The target was a DUF1320 domain-containing protein from Rhizobium, possibly represented here by a single domain. Its binding site, addressed by an antibody Fv, comprised helical surfaces and an adjoining loop.

Target sequence: MAAYATLADLLARAGEDEILQVADRDGDGAADQDVIASAIAAAESEINGYIGARYRLPLSTIPDLVTTWAVSIARYHLHRDGAPEHVVRDWKSAMDGLRDVARSLVSLPVSDGAQPSADDAGRVILVKQRPAWGGFGGFP

Starting Fv: VH: QVQLKESGPGLVAPSQSLSITCTVSGFDLAYYYFSWIRQPPGKGLEWLGVIDLSGKEDYNSAFLSRLSISKDNSKSQVFLKMNSLQTDDTAIYYCVRRKINGMDVWGAGTTVTVSS VL: DVLMTQTPLSLPVSLGDQASISCRSSQSLLDSNGDNYLEWYLQKPGQSPQLLIYKATNRGSGVPDRFSGSGSGTDFTLKINRVEAEDLGLYYCFQSLYLPQTFGGGTKLEIK

Predicted complex (target, then binder):
């Protein structure tokens, strides 16, 4: 069964600093594997709840759009104390897409050709004393 | 158990290249940073560079043109390459697991001697 | 590069003494969140270094409470309340805030 999303997908969308901030629940300075796995699993379960009436699960191939939605939903779940506005917006967009699929207004692309998404959520830039610190050991 | 094990060439001739493989066990290397650190005989510790979760590297500027750090998450391996070795590159080379809260797991190190 | 200066270079002690090691950085290690990115490591004879202290004051996992770190900005101190034989070796401070990350020159804790 192919995963809808991976840690690499989350890092590409959210950047390292965000993932370390929201996923280090035991405070040891590393993202907790169980926290990440749980957020991805929750996203998969939610997606399957919307598409399962129309599509045979597990999906034989994972459309890019499903990965995009899974990343948006998992990212939202990782922000347990409230998500930034752009994370909430991406989550709402994913949920709208899933409702459209469930209502038969759109179909998932079962072949190559999933619609591209604007997935560049920009890396959080930590301001450090120059010469610039490049994304390691900055803001908690 | 959590372990890092370096494997390197031992003896290397001057002007040649060094390759060291760090094999990781007991944890998923994708969730950690990795540093390379060396210690010349009778001298202190020297930071060589780091690789982050996404595979982006940062190097000590004294070695920038000679160093390459990479990793393969699927093989649980981290790699150090260093070109143009000279006798003063003789040292113990350490693979080190790094978190925001410090370098918490160190390999035993591998000794590299550069001699003609 | 951030220069890390440790004093003393050699610290002879008797077992049971209090020991104190100083580390000074050429730039402040305090970030905008109030964290000091200063770490302390112990290298026992014939062994790899091990983490003692992170963020200037926090003990690493399994580190005895006789070790304590203090300081902020550019001046940091490691104290050992009652030195034991297993504490002997080389102590290094390390800054992780600026690239390149840099070690201090080391302090040898040894028996008088």
């Amino acid at each position: 069964m192919a995963a809808y999303a991976t840690l690499a997908d989350l890092l590409a969308r959210a950047g390292e600093d965000e993932i370390l901030q929201v996923a280090d629940r035991d405070g040891d300075g590393a993202a907790d594997q169980d926290v990440i796995a749980s957020a991805i699993a929750a996203a998969e379960s939610e997606i399957n709840g919307y598409i399962g009436a129309r599509y045979r699960l597990p999906l034989s191939t994972i459309p890019d759009l499903v990965t995009t939605w899974a990343v948006s939903i998992a990212r939202y779940h990782l922000h347990r104390d409230g998500a930034p506005e752009h994370v909430v917006r991406d989550w709402k967009s994913a949920m709208d897409g899933l409702r459209d699929v469930a209502r038969s207004l759109v179909s998932l692309p079962v072949s190559d050709g999933a619609q591209p998404s604007a997935d560049d959520a920009g890396r959080v830039i930590l301001v450090k004393q120059r010469p610039a610190w490049g994304g390691f050991g900055g803001f908690p | 158990q959590v372990q890092l094990k370096e494997s390197g060439p031992g003896l290397v001739a001057p002007s040649q290249s060094l390759s060291i493989t760090c094999t990781v066990s007991g944890f998923d290397l994708a969730y950690y940073y990795f540093s390379w650190i060396r210690q010349p005989p009778g001298k202190g510790l020297e930071w060589l560079g780091v690789i982050d979760l996404s595979g982006k590297e940062d190097y000590n500027s004294a070695f920038l043109s000679r160093l390459s750090i990479s990793k393969d998450n699927s093989k649980s391996q981290v790699f150090l390459k260093m070109n143009s070795l000279q006798t003063d590159d003789t040292a113990i080379y350490y693979c080190v697991r790094r978190k925001i809260n410090g370098m918490d797991v160190w390999g035993a190190g591998t000794t590299v001697t550069v001699s003609s | 590069d951030v220069l890390m200066t440790q004093t003393p270079l050699s610290l002879p002690v008797s077992l049971g003494d209090q020991a104190s090691i100083s580390c000074r950085s050429s730039q402040s290690l305090l970030d905008s969140n109030g964290d000091n990115y200063l770490e302390w490591y112990l290298q026992k004879p014939g062994q790899s270094p091990q983490l003692l202290i992170y963020k200037a004051t926090n003990r690493g996992s399994g580190v005895p409470d006789r070790f304590s770190g203090s300081g902020s900005g550019t001046d940091f101190t490691l104290k050992i309340n009652r030195v034991e034989a297993e504490d002997l070796g080389l102590y290094y401070c390390f800054q992780s805030l600026y690239l390149p990350q840099t070690f201090g020159g080391g302090t040898k804790l040894e028996i008088k």

Antibody residues carry the prefix H: (heavy chain) or L: (light chain), target residues carry none, and numbering is sequential along each chain. All structures and effects were computed by structure prediction rather than measured.

The helical part of the site included Leu7, Leu11, Glu16, Leu20, Gln33 and Ile36, and the loop ran from Gly27 to Asp32. In the starting model, CDR-H1 touched both parts, CDR-H2 lay around Glu16, and CDR-H3 followed the loop. Each variant was made from and compared with the working design, the best obtained up to that point, initially the starting Fv.

The predicted effect of H:Y33N+H:V50F+H:S54W+H:I100H on binding was strongly detrimental, and no reliable complex was obtained. H:Tyr33 had hydrogen-bonded to Glu16 and packed against Leu20, while H:Ile100 had covered Leu20 and Gly29. H:Ser54 had made a backbone hydrogen bond to Glu16, and H:Val50 no consistent contact. More polar neighbors for Leu20 or added bulk in CDR-H2 could have been responsible, but the mutations were not separated.

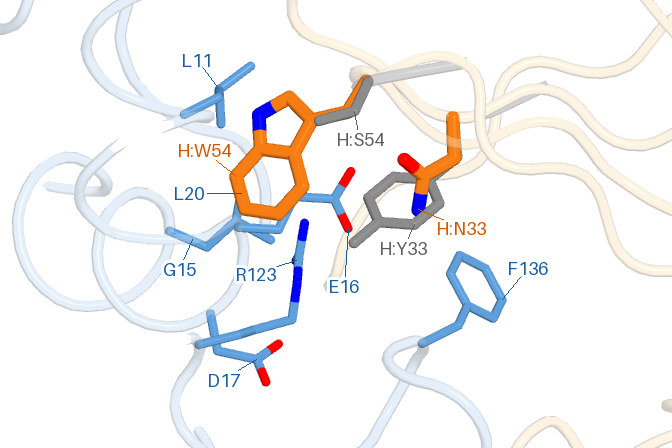
H:S54W and H:Y33N, overlaid on the earlier pose near Leu11, Glu16 and Leu20, with old side chains in gray, new ones in orange and target residues in blue. Throughout, dashed lines are the polar contacts of just the one model drawn; only those that persist from model to model count as bonds in the text.

Once the H:K56R variant was considered, binding was expected to decrease relative to the working design. The CDR-H2 lysine had made no stable target contact, whereas the arginine grazed Glu16 and the pose shifted. No salt bridge formed despite the complementary charges, and the contacts did not otherwise explain the decline.

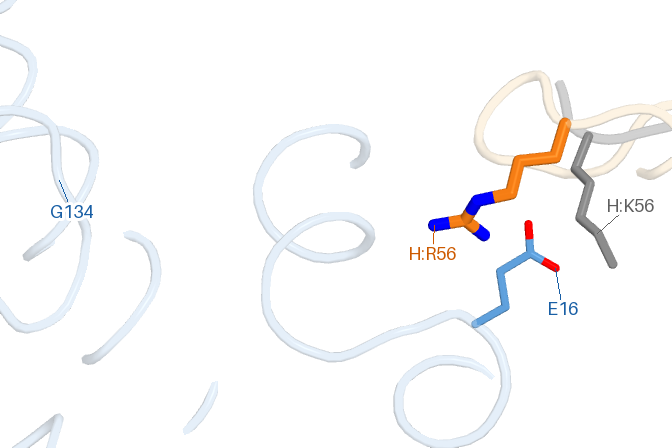
H:K56R with Glu16 and Gly134.

Owing to H:A30E+H:Y32S+H:Y33H+H:L53I, the complex was predicted to weaken greatly, and the Fv could not be placed with confidence. Originally, H:Ala30 had just reached Leu7, H:Tyr32 had rested on the target's Ala30, and H:Tyr33 had engaged Glu16 and Leu20. H:Leu53 had packed against Leu11, Glu16 and Leu20. Placing a charge near Leu7 while shrinking two aromatic side chains plausibly eroded this largely nonpolar packing.

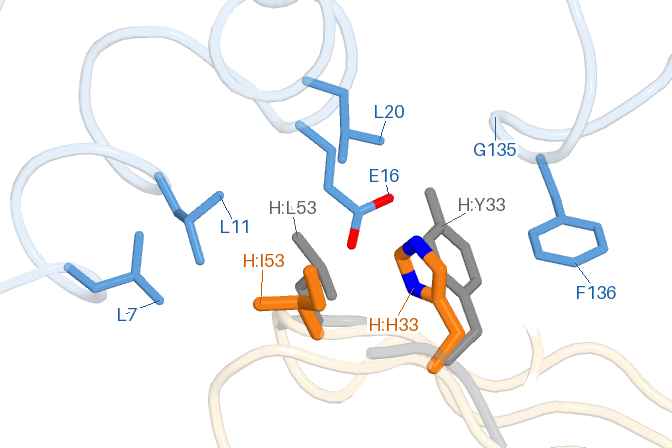
H:L53I and H:Y33H, overlaid on the earlier pose near Leu7, Leu11, Glu16 and Leu20.

With L:D31E, the Fv was predicted to bind about as avidly as before. Although the pose shifted, neither acidic side chain made a lasting target contact from this CDR-L1 position, so the extra methylene apparently had little to act on. The starting Fv remained the working design.

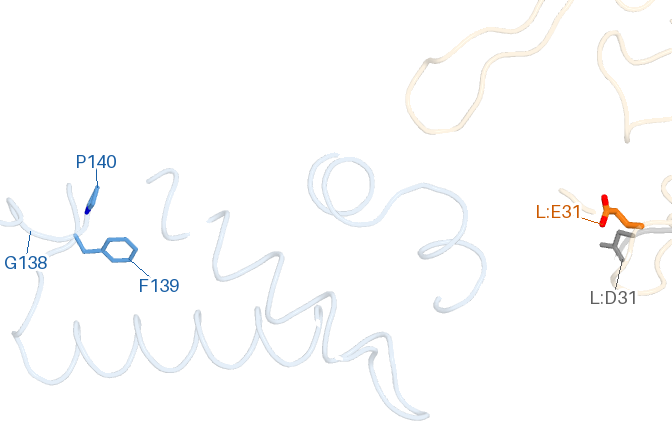
L:D31E with Gly138, Phe139 and Pro140.

The computed effect of H:D52S on binding was favorable. H:Asp52 had packed against Glu16, bringing two negative charges together, whereas the serine formed a hydrogen bond with it. As the pose adjusted, H:Ser54 gained a further hydrogen bond to Glu16 and H:Leu53 ceased to pack against that residue. Exchanging repulsion for small, neutral hydrogen-bond donors probably accounted for the gain. This variant became the working design.

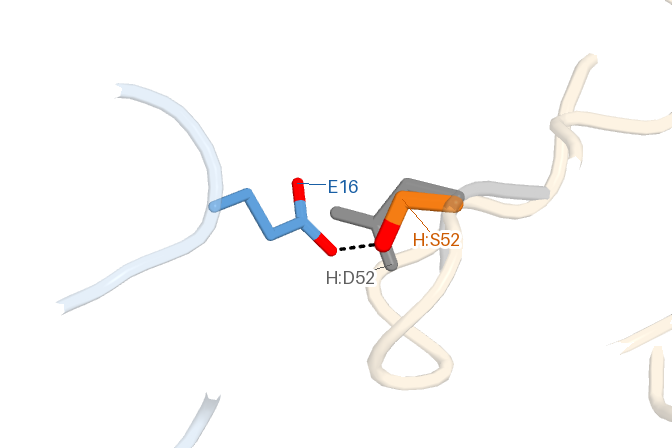
H:D52S with Glu16.

For the H:Y31R variant, binding was expected to fall far below that of the working design, and no dependable pose emerged. The CDR-H1 tyrosine had packed against Leu7, Ala31, Gln33 and Ile36. A flexible, charged arginine was presumably a poor substitute for a flat ring on this mostly hydrophobic patch.

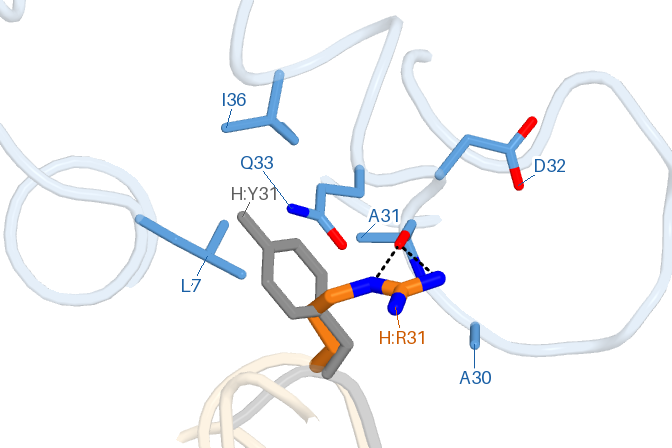
H:Y31R with Leu7, Ala31, Gln33 and Ile36.

As a result of H:A30F+H:Y31F+H:Y33H+H:I100L, the modelled complex weakened substantially. H:Phe30 reached Leu7, Ala8 and Leu11, where alanine had only brushed Leu7, and H:Phe31 kept the tyrosine's contacts. H:Leu53 also regained packing against Glu16. However, H:His33 merely grazed Glu16 and Leu20, and H:Leu100 held Gly29 but lacked the isoleucine's contact with Leu20. Loss of packing on Leu20 from both positions was a possible cause, although no mutation was isolated.

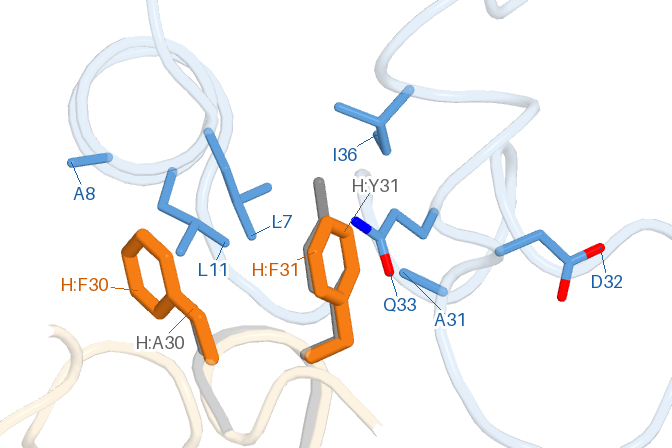
H:Y31F and H:A30F with Leu7, Ala8, Leu11, Ala31, Gln33 and Ile36.

With H:S54Y, the Fv was predicted to bind less avidly. The tyrosine packed against Leu11, Ala12 and Glu16 and preserved the backbone hydrogen bond, but the serine's side-chain hydrogen bond to Glu16 disappeared. The pose shifted, and H:Asn101 gained contact with Gly29. A short, well-placed hydroxyl therefore seemed more valuable here than a larger contact surface.

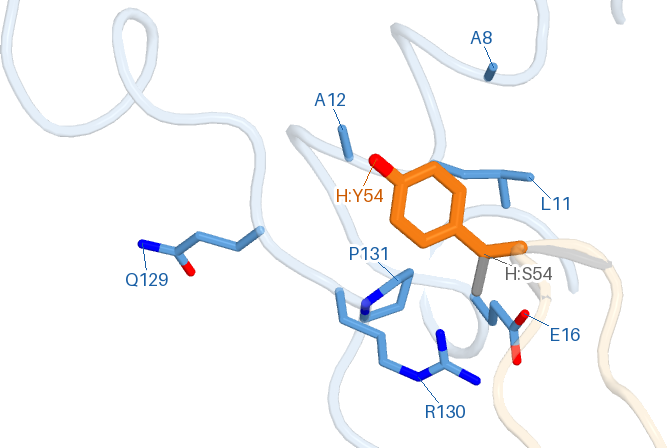
H:S54Y near Leu11, Ala12 and Glu16, with the previous Fv overlaid on the new pose.

The predicted effect of H:A30L on binding was neutral, and the mutation was not retained. Leucine extended the alanine's marginal contact with Leu7 into packing against Leu7, Ala8 and Leu11. The helix thus accommodated a larger hydrophobic neighbor, but the contacts did not reveal why this brought no benefit.

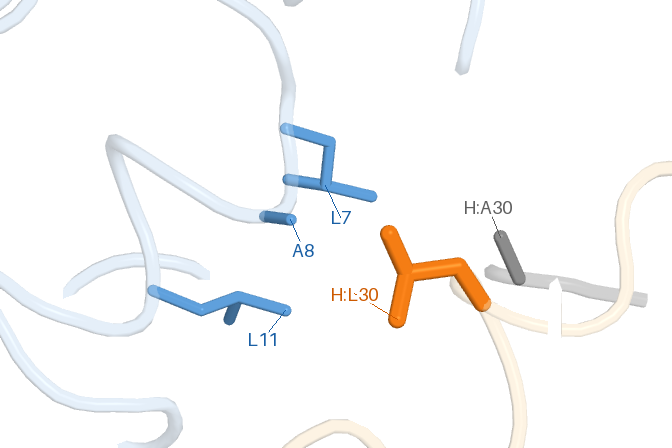
H:A30L with Leu7, Ala8 and Leu11.

When the H:Y32W variant was assessed, binding was expected to decrease relative to the working design. Tryptophan rested on the target's Ala30, as tyrosine had, but packing was lost between H:Tyr31 and Ala31, H:Lys99 and Gly29, and H:Ile100 and Leu20. The larger ring may have pushed neighboring parts of CDR-H1 and CDR-H3 slightly away from the target.

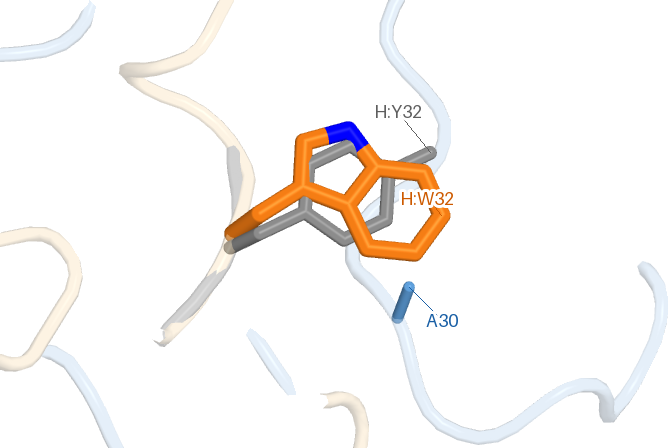
H:Y32W with the target's Ala30.

Owing to H:A30G+H:Y31H+H:S52F+H:N101P, the complex was predicted to weaken severely, with no credible binding geometry. The mutations replaced the tyrosine on the Leu7–Ile36 patch, the alanine at its edge, the serine bonded to Glu16, and the asparagine that contacted Asp28 and bonded to the Gly27 backbone. Neither phenylalanine nor proline can donate a side-chain hydrogen bond, but the individual contributions remained unresolved.

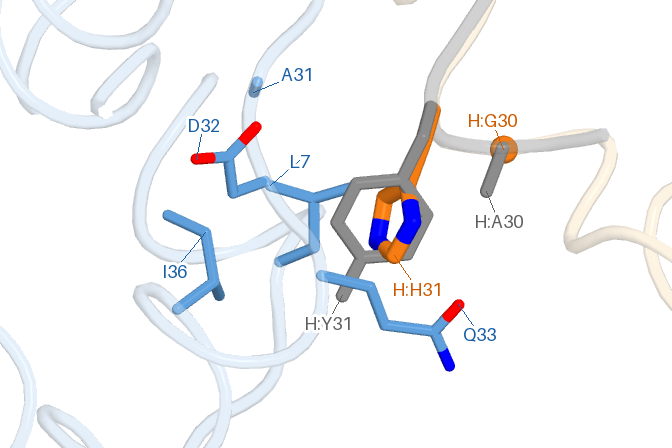
H:Y31H and H:A30G, overlaid on the earlier pose near Leu7, Ala31, Gln33 and Ile36.

With H:Y33F+H:I100L+L:Y37L+L:Q101E, the Fv was predicted to bind more avidly. H:Phe33 preserved packing against Leu20, by then the tyrosine's only contact, so the hydroxyl appeared dispensable. H:Leu100 kept the isoleucine's packing on Leu20 and Gly29 and its backbone hydrogen bond to Gly29. Its earlier failure to reach Leu20 thus seemed to depend on the accompanying mutations.

Neither light-chain position contacted the target steadily before or after mutation, while H:Asn101 gained a hydrogen bond to the Asp28 backbone. CDR-H3 may have settled better against the target loop, but no single mutation could be credited. All four were carried into the working design.

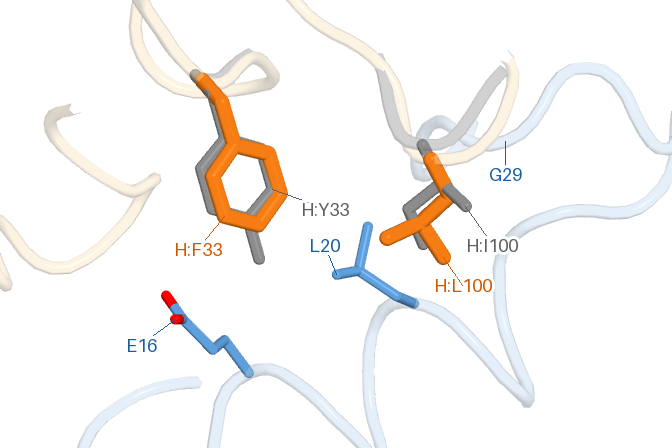
H:I100L and H:Y33F with Glu16, Leu20 and Gly29.

The computed effect of H:K99Y on binding was highly detrimental, leaving the pose uncertain. The CDR-H3 lysine had lain along Asp28, Gly29 and Ala30 and formed a salt bridge with Asp28. Tyrosine lacks both its charge and its flexibility, which suggested that this acidic loop favored a long, basic side chain.

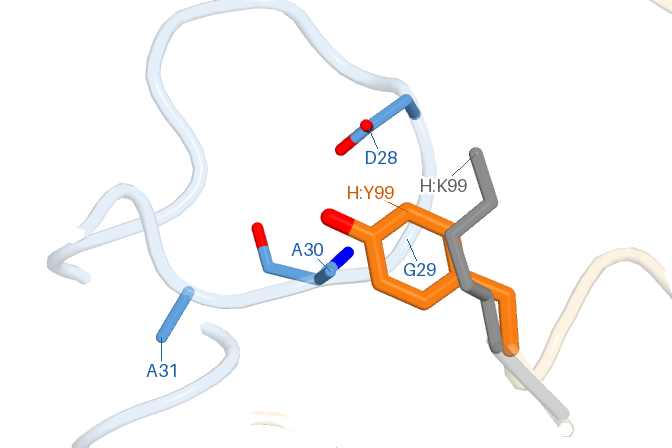
H:K99Y, overlaid on the earlier pose near Asp28, Gly29 and Ala30.

Once the H:F33I+H:S54D+H:L100V+H:N101Y variant was considered, binding was expected to drop sharply relative to the working design. H:Ile33 lost the packing on Leu20 and only skimmed Glu16. H:Asp54 touched Leu11 and kept its backbone bond to Glu16, but replaced the serine's side-chain bond with a like charge. H:Tyr101 still packed against Asp28 and Gly29, yet lacked the asparagine's hydrogen bonds to the loop backbone. H:Val100 preserved the leucine's contacts, and H:Leu53 regained packing against Glu16. Repulsion, lost hydrogen bonds and reduced cover of Leu20 could each have contributed.

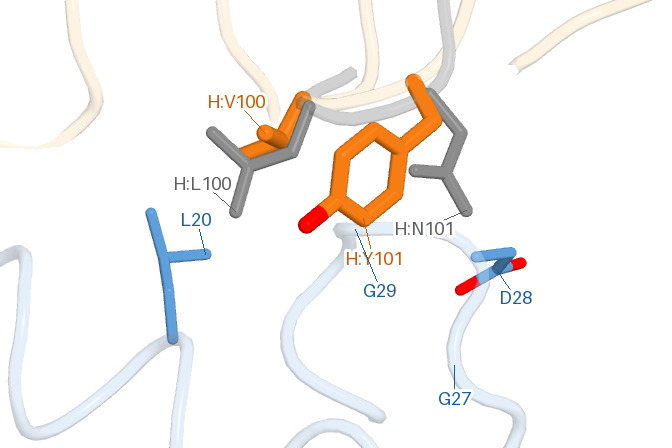
H:N101Y and H:L100V with Leu20, Gly27, Asp28 and Gly29.

Following H:L53F, the complex was predicted to weaken. The leucine had packed against Leu11, whereas phenylalanine also reached Glu16 and Ile19, and the pose shifted. The larger ring may have disturbed the fit of CDR-H2 around Glu16, although the contacts alone did not establish this.

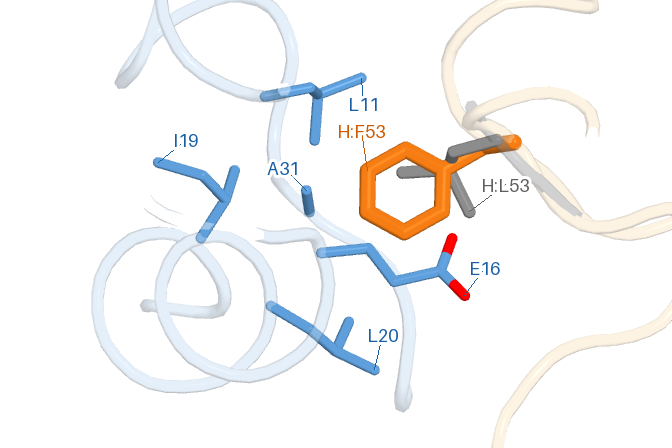
H:L53F near Leu11, Glu16 and Ile19, with the previous Fv overlaid on the new pose.

With H:Y31D, the Fv was predicted to bind far less avidly, and the model gave no trustworthy complex. A short carboxylate replaced the ring that had spanned Leu7, Ala31, Gln33 and Ile36. Since arginine had fared similarly, the likely problem was the exchange of aromatic packing for a charge of either sign.

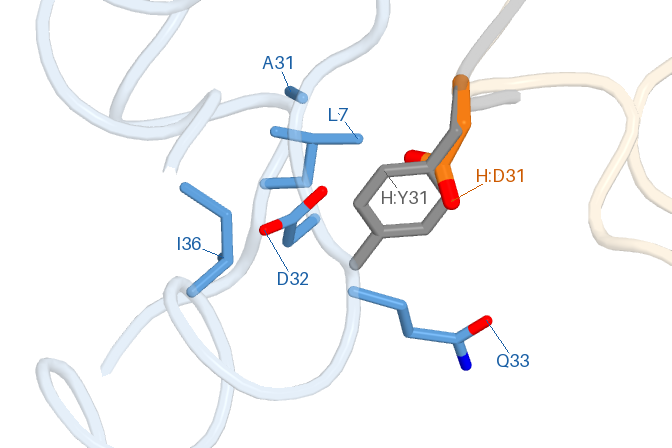
H:Y31D, overlaid on the earlier pose near Leu7, Ala31, Gln33 and Ile36.

The best design overall carried H:Y33F+H:D52S+H:I100L+L:Y37L+L:Q101E. Its interface was modelled with confidence, and it was predicted to bind far better than the starting Fv.

Final Fv: VH: QVQLKESGPGLVAPSQSLSITCTVSGFDLAYYFFSWIRQPPGKGLEWLGVISLSGKEDYNSAFLSRLSISKDNSKSQVFLKMNSLQTDDTAIYYCVRRKLNGMDVWGAGTTVTVSS VL: DVLMTQTPLSLPVSLGDQASISCRSSQSLLDSNGDNLLEWYLQKPGQSPQLLIYKATNRGSGVPDRFSGSGSGTDFTLKINRVEAEDLGLYYCFQSLYLPETFGGGTKLEIK

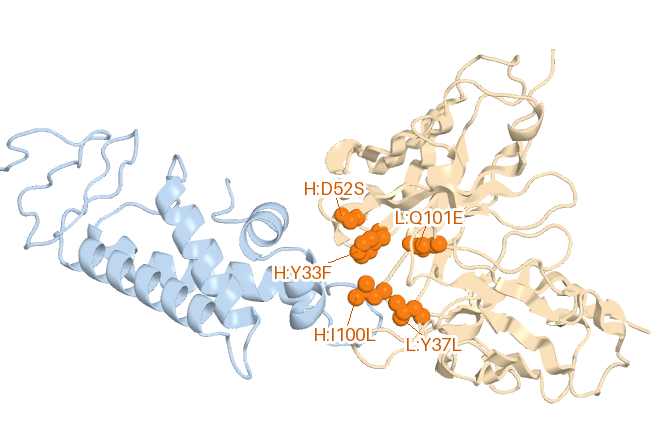
The final complex, with the target in pale blue, the Fv in pale orange and side chains differing from the start as orange spheres.

Overall, the predictions favored an interface carried by the heavy chain. On the nonpolar surfaces, they favored H:Tyr31 against Leu7, Ala31, Gln33 and Ile36, H:Tyr32 against the target's Ala30, and H:Leu53 against Leu11. Leu20 was best covered by an aromatic ring at H:33 and an aliphatic side chain at H:100, ultimately phenylalanine and leucine. Glu16 was best served by small, neutral hydrogen-bond donors, H:Ser52 and H:Ser54. Along the loop, the preferred arrangement combined a salt bridge from H:Lys99 to Asp28, a backbone hydrogen bond between H:100 and Gly29, and hydrogen bonds from H:Asn101 to the Gly27 and Asp28 backbone.

The predictions disfavored acidic residues beside Glu16, charge at H:31, tyrosine in place of H:Lys99, and arginine at H:56. They also disfavored larger rings at H:32, H:53 and H:54, even where these added contacts, suggesting that the site rewarded close fit and matched polarity more than bulk.